# Mutating a minibinder against a DUF7143 domain-containing protein

The target is a DUF7143 domain-containing protein from leotiomyceta.

Target sequence: MRFFSALLVAGAALVSAAPIEDRQANPCFIIGNTALPKEVSDVAKTLQSRITCSANAKTLSGVPDLTAGGVSFSSVDFTGKGTPLAFALDKFKTTEPLAQNDLKKFQAELDVYTATEAGIRSVGGNVAAIKVPKFFLSMQVSRIQTAQGNPPKAAGLQVDHLLGKVTKNAPRESKALLDQVTQLAKTLS

Starting binder sequence: DSKEDREFMREFRREYREFMREYRKEMREAKKKGKKGKKEKKELEKEKMKFLEAMLQLLVAHF

The two are predicted to dock like this:
Amino acid sequence: MRFFSALLVAGAALVSAAPIEDRQANPCFIIGNTALPKEVSDVAKTLQSRITCSANAKTLSGVPDLTAGGVSFSSVDFTGKGTPLAFALDKFKTTEPLAQNDLKKFQAELDVYTATEAGIRSVGGNVAAIKVPKFFLSMQVSRIQTAQGNPPKAAGLQVDHLLGKVTKNAPRESKALLDQVTQLAKTLS
Amino acid sequence: DSKEDREFMREFRREYREFMREYRKEMREAKKKGKKGKKEKKELEKEKMKFLEAMLQLLVAHF
Repeated sequence: MRFFSALLVAGAALVSAAPIEDRQANPCFIIGNTALPKEVSDVAKTLQSRITCSANAKTLSGVPDLTAGGVSFSSVDFTGKGTPLAFALDKFKTTEPLAQNDLKKFQAELDVYTATEAGIRSVGGNVAAIKVPKFFLSMQVSRIQTAQGNPPKAAGLQVDHLLGKVTKNAPRESKALLDQVTQLAKTLS
Repeated sequence: DSKEDREFMREFRREYREFMREYRKEMREAKKKGKKGKKEKKELEKEKMKFLEAMLQLLVAHF
């Protein structure tokens, strides 16, 4: 169904048989006018159900402070606290045994990072720095899932792939920090 | 790499469209059953949400 190309439809009384889902309000963290492909927009709405936006507080690029599962982005914000990878290695570390780490907490941290990145992108902001802790969180989630006996099936979600995303997006990080991430990627239990 | 991004988005859209085609087909069949199809419709909605979540994680992991 052609949802947004129906601008010539006369009157508000015309209801499409497939309601124009793209008439729904943007997620509160999408603060800009960047159009998303429908497939991406539909997928992003699953994240919206887990996110609460602050009415008062703003973060990077004017994105509202976001909360998922009791975790606010401002409580885990990397900015001004060393390099992005150094912050992530300290703030989002796992403990032994890997399988007993709180997957829901790591997922909530990933959710607020993902939504904040989407907000920055929606205003054309620079996402190079935030991508580093985001990919690191993705790797931590995958490591915990794997240790719990539920390794992701998709190759793009496996720990070795996500290690590559971290290192590729962190070209300014020290070798010492990149080596630490590499060691974590080998630790799956 | 923009080539990797274009290839990823091509496959992402293909998977999305294939799933949604089957979902719509099965949902239409469940709706034909009236009240007897109510549980089946709820299960299809759960499957859709699980699929969309998996696709979200793939977007997050790629970009």

All structures and binding effects described here are computed predictions, not experimental measurements.

1. The first mutant carries D1E, at the binder's N-terminus, where D1 has no lasting contact with the target. The mutation is predicted to be neutral, and the starting design is retained. E1 only grazes target L14, so lengthening this acidic side chain probably adds little.

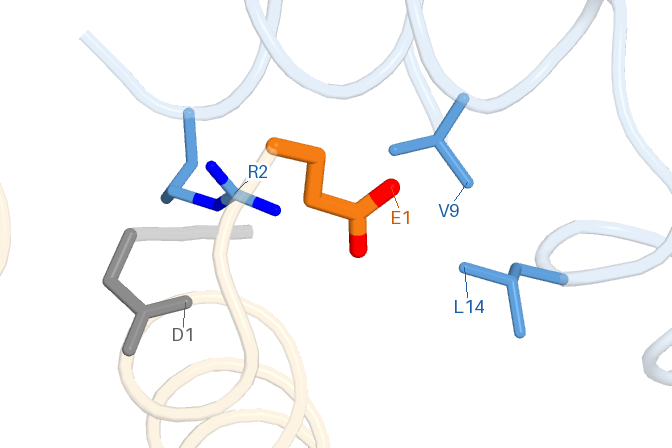
D1E near target R2, V9 and L14, with the old binder laid onto the new pose, the old side chain gray, the new one orange and target residues blue. Dashes in these pictures mark polar contacts in a single prediction; a bond that most other predictions lack is treated as absent in the text.

2. L56T alters a leucine in the binder's second helix that rests against target V43 and L47. By the model, this mutant is far less likely to bind, and L56 stays. The binder can no longer be placed reliably on the target. Threonine is shorter and more polar than leucine, and presumably covers these hydrophobic residues poorly.

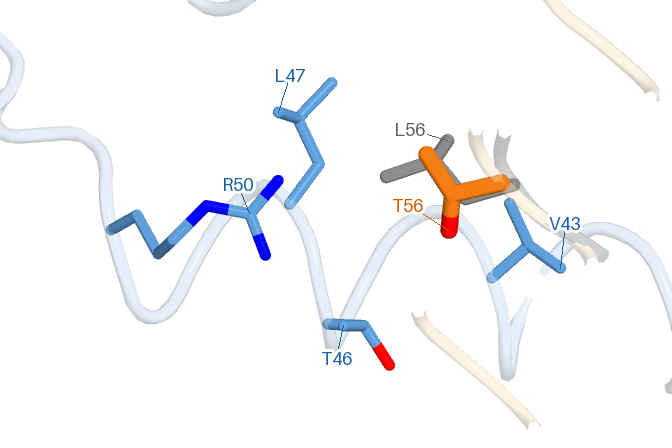
L56T with target V43, T46, L47 and R50.

3. L56I replaces the same leucine, again at target V43 and L47, with its isomer. The change is predicted to be deleterious and is dropped. I56 reaches both residues and target T46, and contacts appear near the target's N-terminus, but binder F12, M55 and L59 all lose touch with target V43. Isoleucine and threonine both branch next to the backbone, which suggests that leucine's shape matters as well as its hydrophobicity.

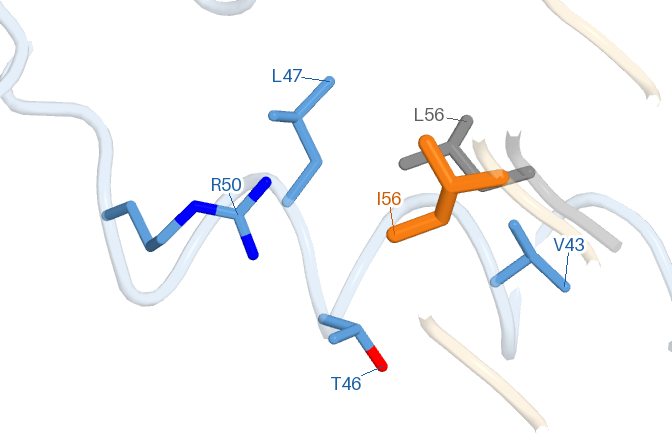
L56I with target V43, T46, L47 and R50.

4. V60A shortens a second-helix residue that lies against target T114 and forms a backbone hydrogen bond to target K134. The model finds this beneficial, and the mutant becomes the best design so far. A60 keeps both interactions as the binder shifts, although binder F12 and M55 leave target V43 and binder R17 loses its salt bridge to target E39. The smaller, helix-favoring alanine may let this end of the helix settle more comfortably.

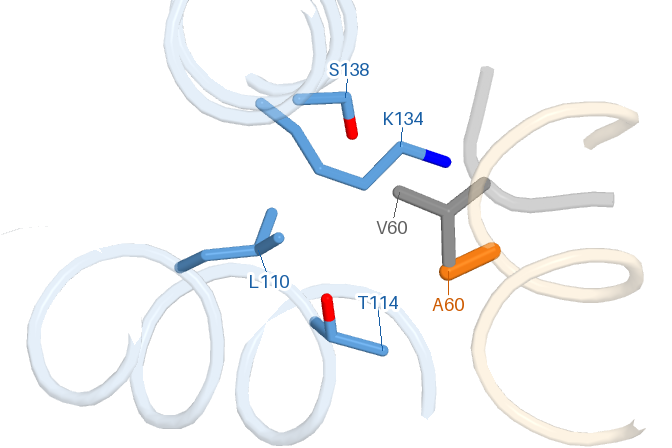
V60A with target L110, T114, K134 and S138.

5. With A60 in place, L58A trims a second-helix leucine that contacts target A154 and L157. The mutant is about as likely to bind as the best design so far, by the model, and is not adopted. A58 makes no consistent contact, while binder F12 returns to target V43. Either the leucine contributes little or the shift in pose compensates for its loss.

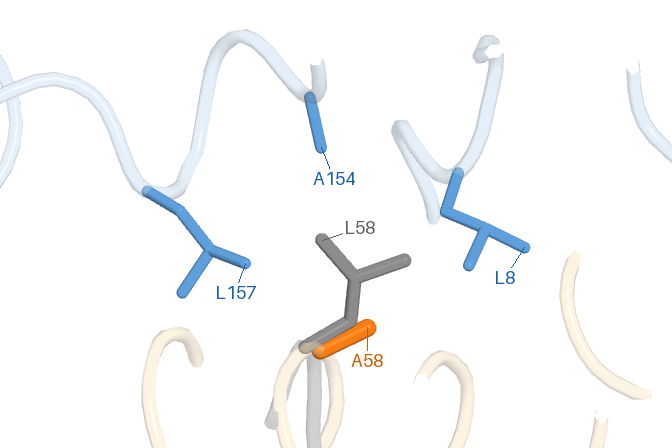
L58A with target L8, A154 and L157.

6. H62Q changes the end of the second helix, where H62 makes a backbone hydrogen bond to target K165. The predicted effect is deleterious, so histidine remains. Q62 preserves the bond, and the binder moves, recovering the contacts lost with V60A. These contacts do not explain the result, and they show that added interactions need not improve a design.

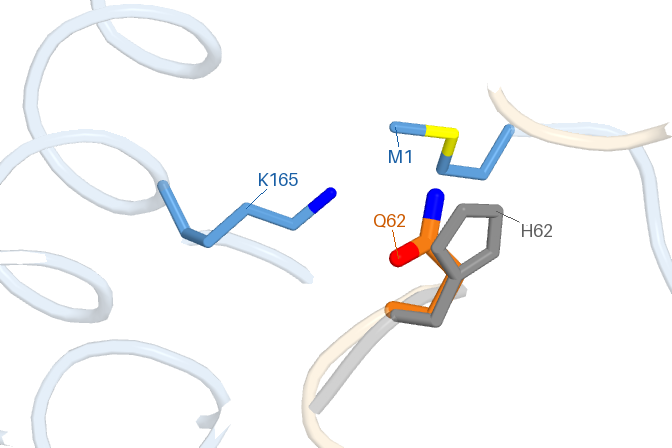
H62Q with target M1 and K165.

7. In the first helix, F12Y adds a hydroxyl to a ring that leans on target E39. This mutant is more likely to bind, by the model, and becomes the best design so far, carrying both Y12 and A60. Y12 keeps the ring contact and hydrogen-bonds to the backbone of target E39, while binder L52 comes against target D42. The new bond plausibly anchors the first helix at no cost in packing.

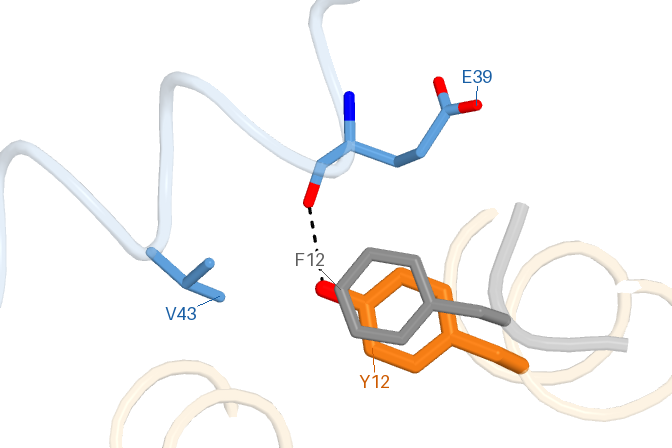
F12Y with target E39 and V43.

8. The next mutant combines D5Y and R13F in the first helix with F63D at the C-terminus. D5 is clear of the target, R13 touches target E39, and F63 makes backbone hydrogen bonds to target R121 and K134. The combination is predicted to be strongly deleterious and is discarded. Y5 stays clear and F13 still meets target E39, but D63 trades the backbone bonds for a salt bridge to target K131. Binder H62 also loses its bond, and binder Y16 and L52 part from target K38 and D42, respectively. Disruption of the C-terminus is a plausible cause, though no mutation is isolated.

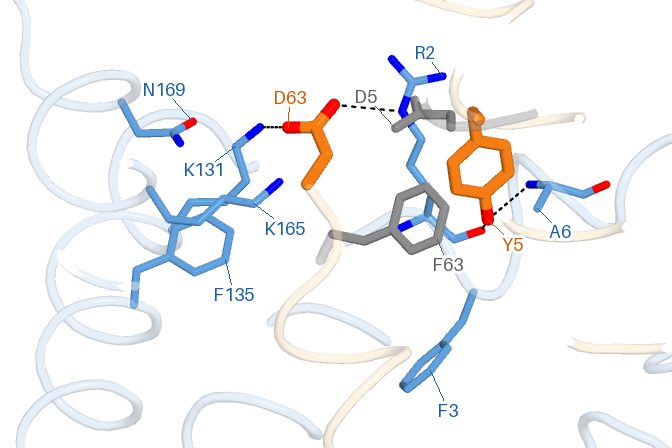
F63D and D5Y with target residues including R2, F3, K131, F135 and K165.

9. L58A is now made in the design containing Y12, where L58 lies against target G156 and L157. The prediction is neutral, and leucine is kept. A58 just brushes target L157. Similar results in two backgrounds suggest that this side chain is dispensable despite its place at the interface.

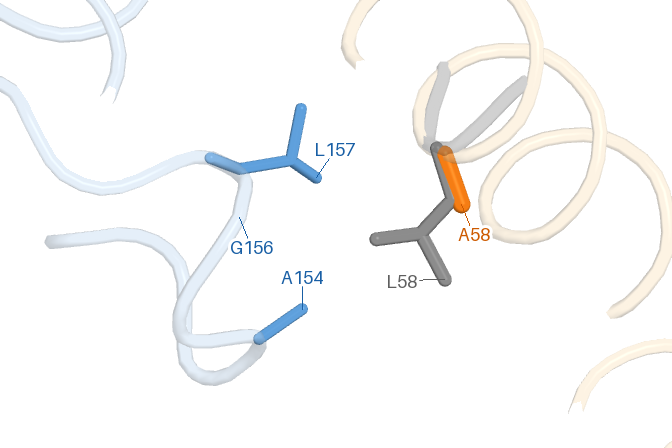
L58A with target A154, G156 and L157.

10. R10F, L52E and F63M are introduced together. R10, in the first helix, has no regular target partner; L52, in the second, contacts target D42; and the F63 backbone bonds to target R121 and K134. The model rates this mutant less likely to bind, and it is set aside. M63 nestles among target V40, V43, T114 and E117 and keeps the bond to R121, but neither F10 nor E52 engages the target. Binder Y12 and R13 lose target E39, which now lies near the like-charged binder D5. Repulsion between binder E52 and target D42 may drive the shift, although the three effects cannot be separated.

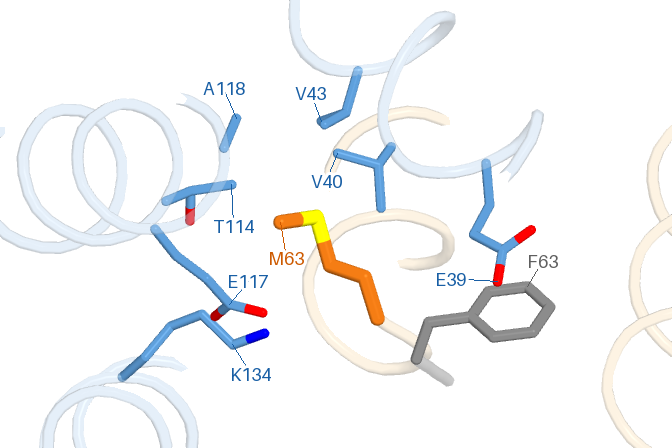
F63M with target residues including V40, V43, T114 and E117.

11. Y23F removes the hydroxyl from a first-helix tyrosine that has no persistent target contact. It is predicted to be neutral and is not carried forward. F23 likewise stays off the target, although a shift brings binder M9 against target A6. The hydroxyl appears unimportant here, unlike the one at binder position 12, which has a partner on the target.

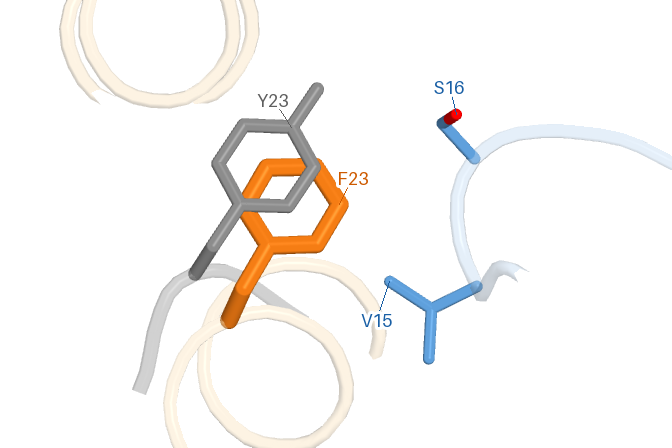
Y23F with target V15 and S16.

12. D5I and R6F change two first-helix residues that do not engage the target, and the accompanying L52R replaces the leucine beside target D42. Binding becomes far less likely, by the model, and none of the three is kept. The binder takes a different pose, with I5 skimming target E39 and neither F6 nor R52 holding a contact. Arginine thus forms no salt bridge with target D42. Both charged replacements of binder L52 lose its contact, hinting that leucine's packing is useful, but each comes with other mutations.

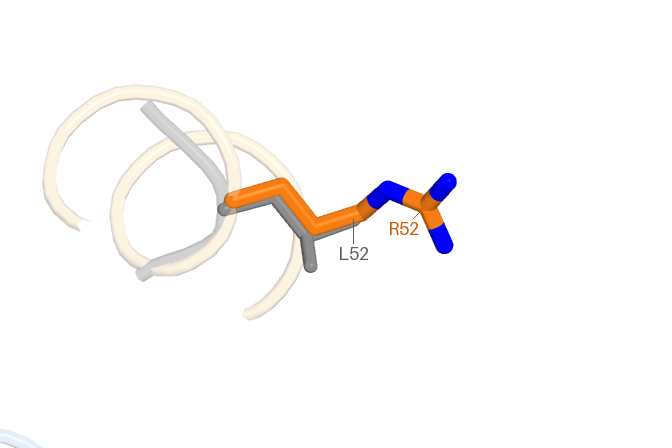
L52R, with the old binder laid onto the new pose and no target residue near enough to draw.

13. Another mutant joins K41E and A54L, at second-helix positions without stable target contacts, to F63K, at the residue whose backbone bonds to target R121 and K134. Together they are predicted to be beneficial, and all three pass into the best design so far. K63 lies along target R121 and makes backbone bonds to target R121 and K131. L54 lightly touches target L157, and E41 remains uninvolved. Lysine's long hydrocarbon stem may supply useful packing, but the gain cannot be assigned to any one mutation.

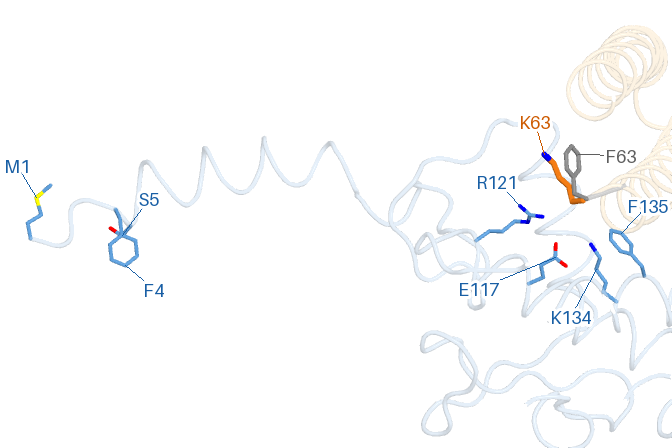
F63K with target residues including E117, R121, K134 and F135.

14. Y12I, E53S and K63E alter three interface positions. Y12 touches target E39 and bonds to its backbone, second-helix E53 forms a salt bridge with target R50, and K63 engages target R121 and K131. The predicted effect is strongly deleterious, so the best design so far stands. I12 loses the hydrogen bond and scarcely reaches target E39, while S53 only grazes target T46 and R50. E63 keeps the backbone bond to target R121 and gains a salt bridge to target K168, which probably cannot offset the combined losses.

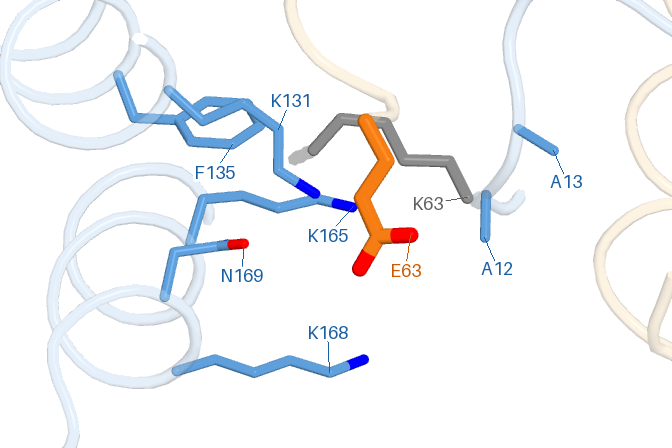
K63E with target residues including K131, F135, K165 and K168.

15. Y12F, E53M and A60P are made together. Y12 bonds to the backbone of target E39, E53 pairs with target R50, and A60 touches target T114 and makes a backbone bond to target K134. By the model, the mutant is far less likely to bind, and it is rejected. No dependable pose emerges, so its contacts are unknown. Proline may distort the second helix, but removing the tyrosine hydroxyl and the glutamate charge could also contribute.

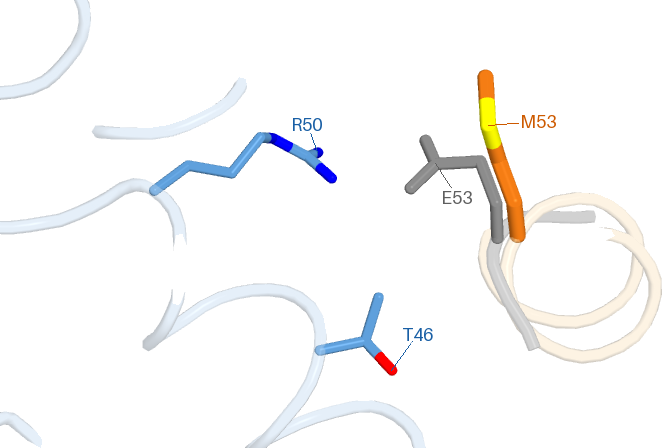
E53M near target T46 and R50, with the mutant laid onto the earlier design's pose.

The best design overall is mutant 13, which carries F12Y, K41E, A54L, V60A and F63K. By the model, it is far more likely to bind than the starting design, and its interface is predicted with confidence.

Final binder sequence: DSKEDREFMREYRREYREFMREYRKEMREAKKKGKKGKKEEKELEKEKMKFLELMLQLLAAHK

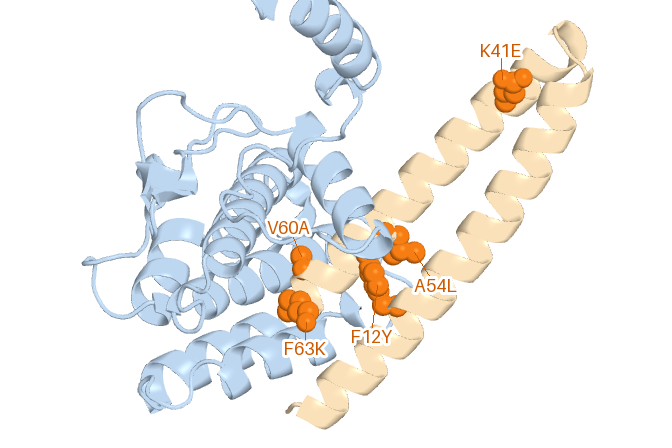
The whole final complex, with the target pale blue, the binder pale orange and side chains that differ from the start shown as orange spheres.

Against this target, the predictions favor leucine at binder position 56 to cover target V43 and L47, a small alanine at 60 beside target T114, and tyrosine at 12 to bond to the backbone of target E39. They also prefer histidine to glutamine at 62, for reasons that are unclear. Single mutations support each of these choices. Less direct evidence, from combined mutations, favors leucine at binder position 52, glutamate at 53 opposite target R50, and lysine at 63 against target R121. Binder R13, Y16 and Q57 also line the modelled interface but are not tested individually, while binder positions 1, 23 and 58 tolerate the changes tried.

The predictions disfavor threonine or isoleucine at binder position 56. With less certainty, they also argue against a charge at 52, proline at 60, and an acidic residue at 63, even one that makes a new salt bridge.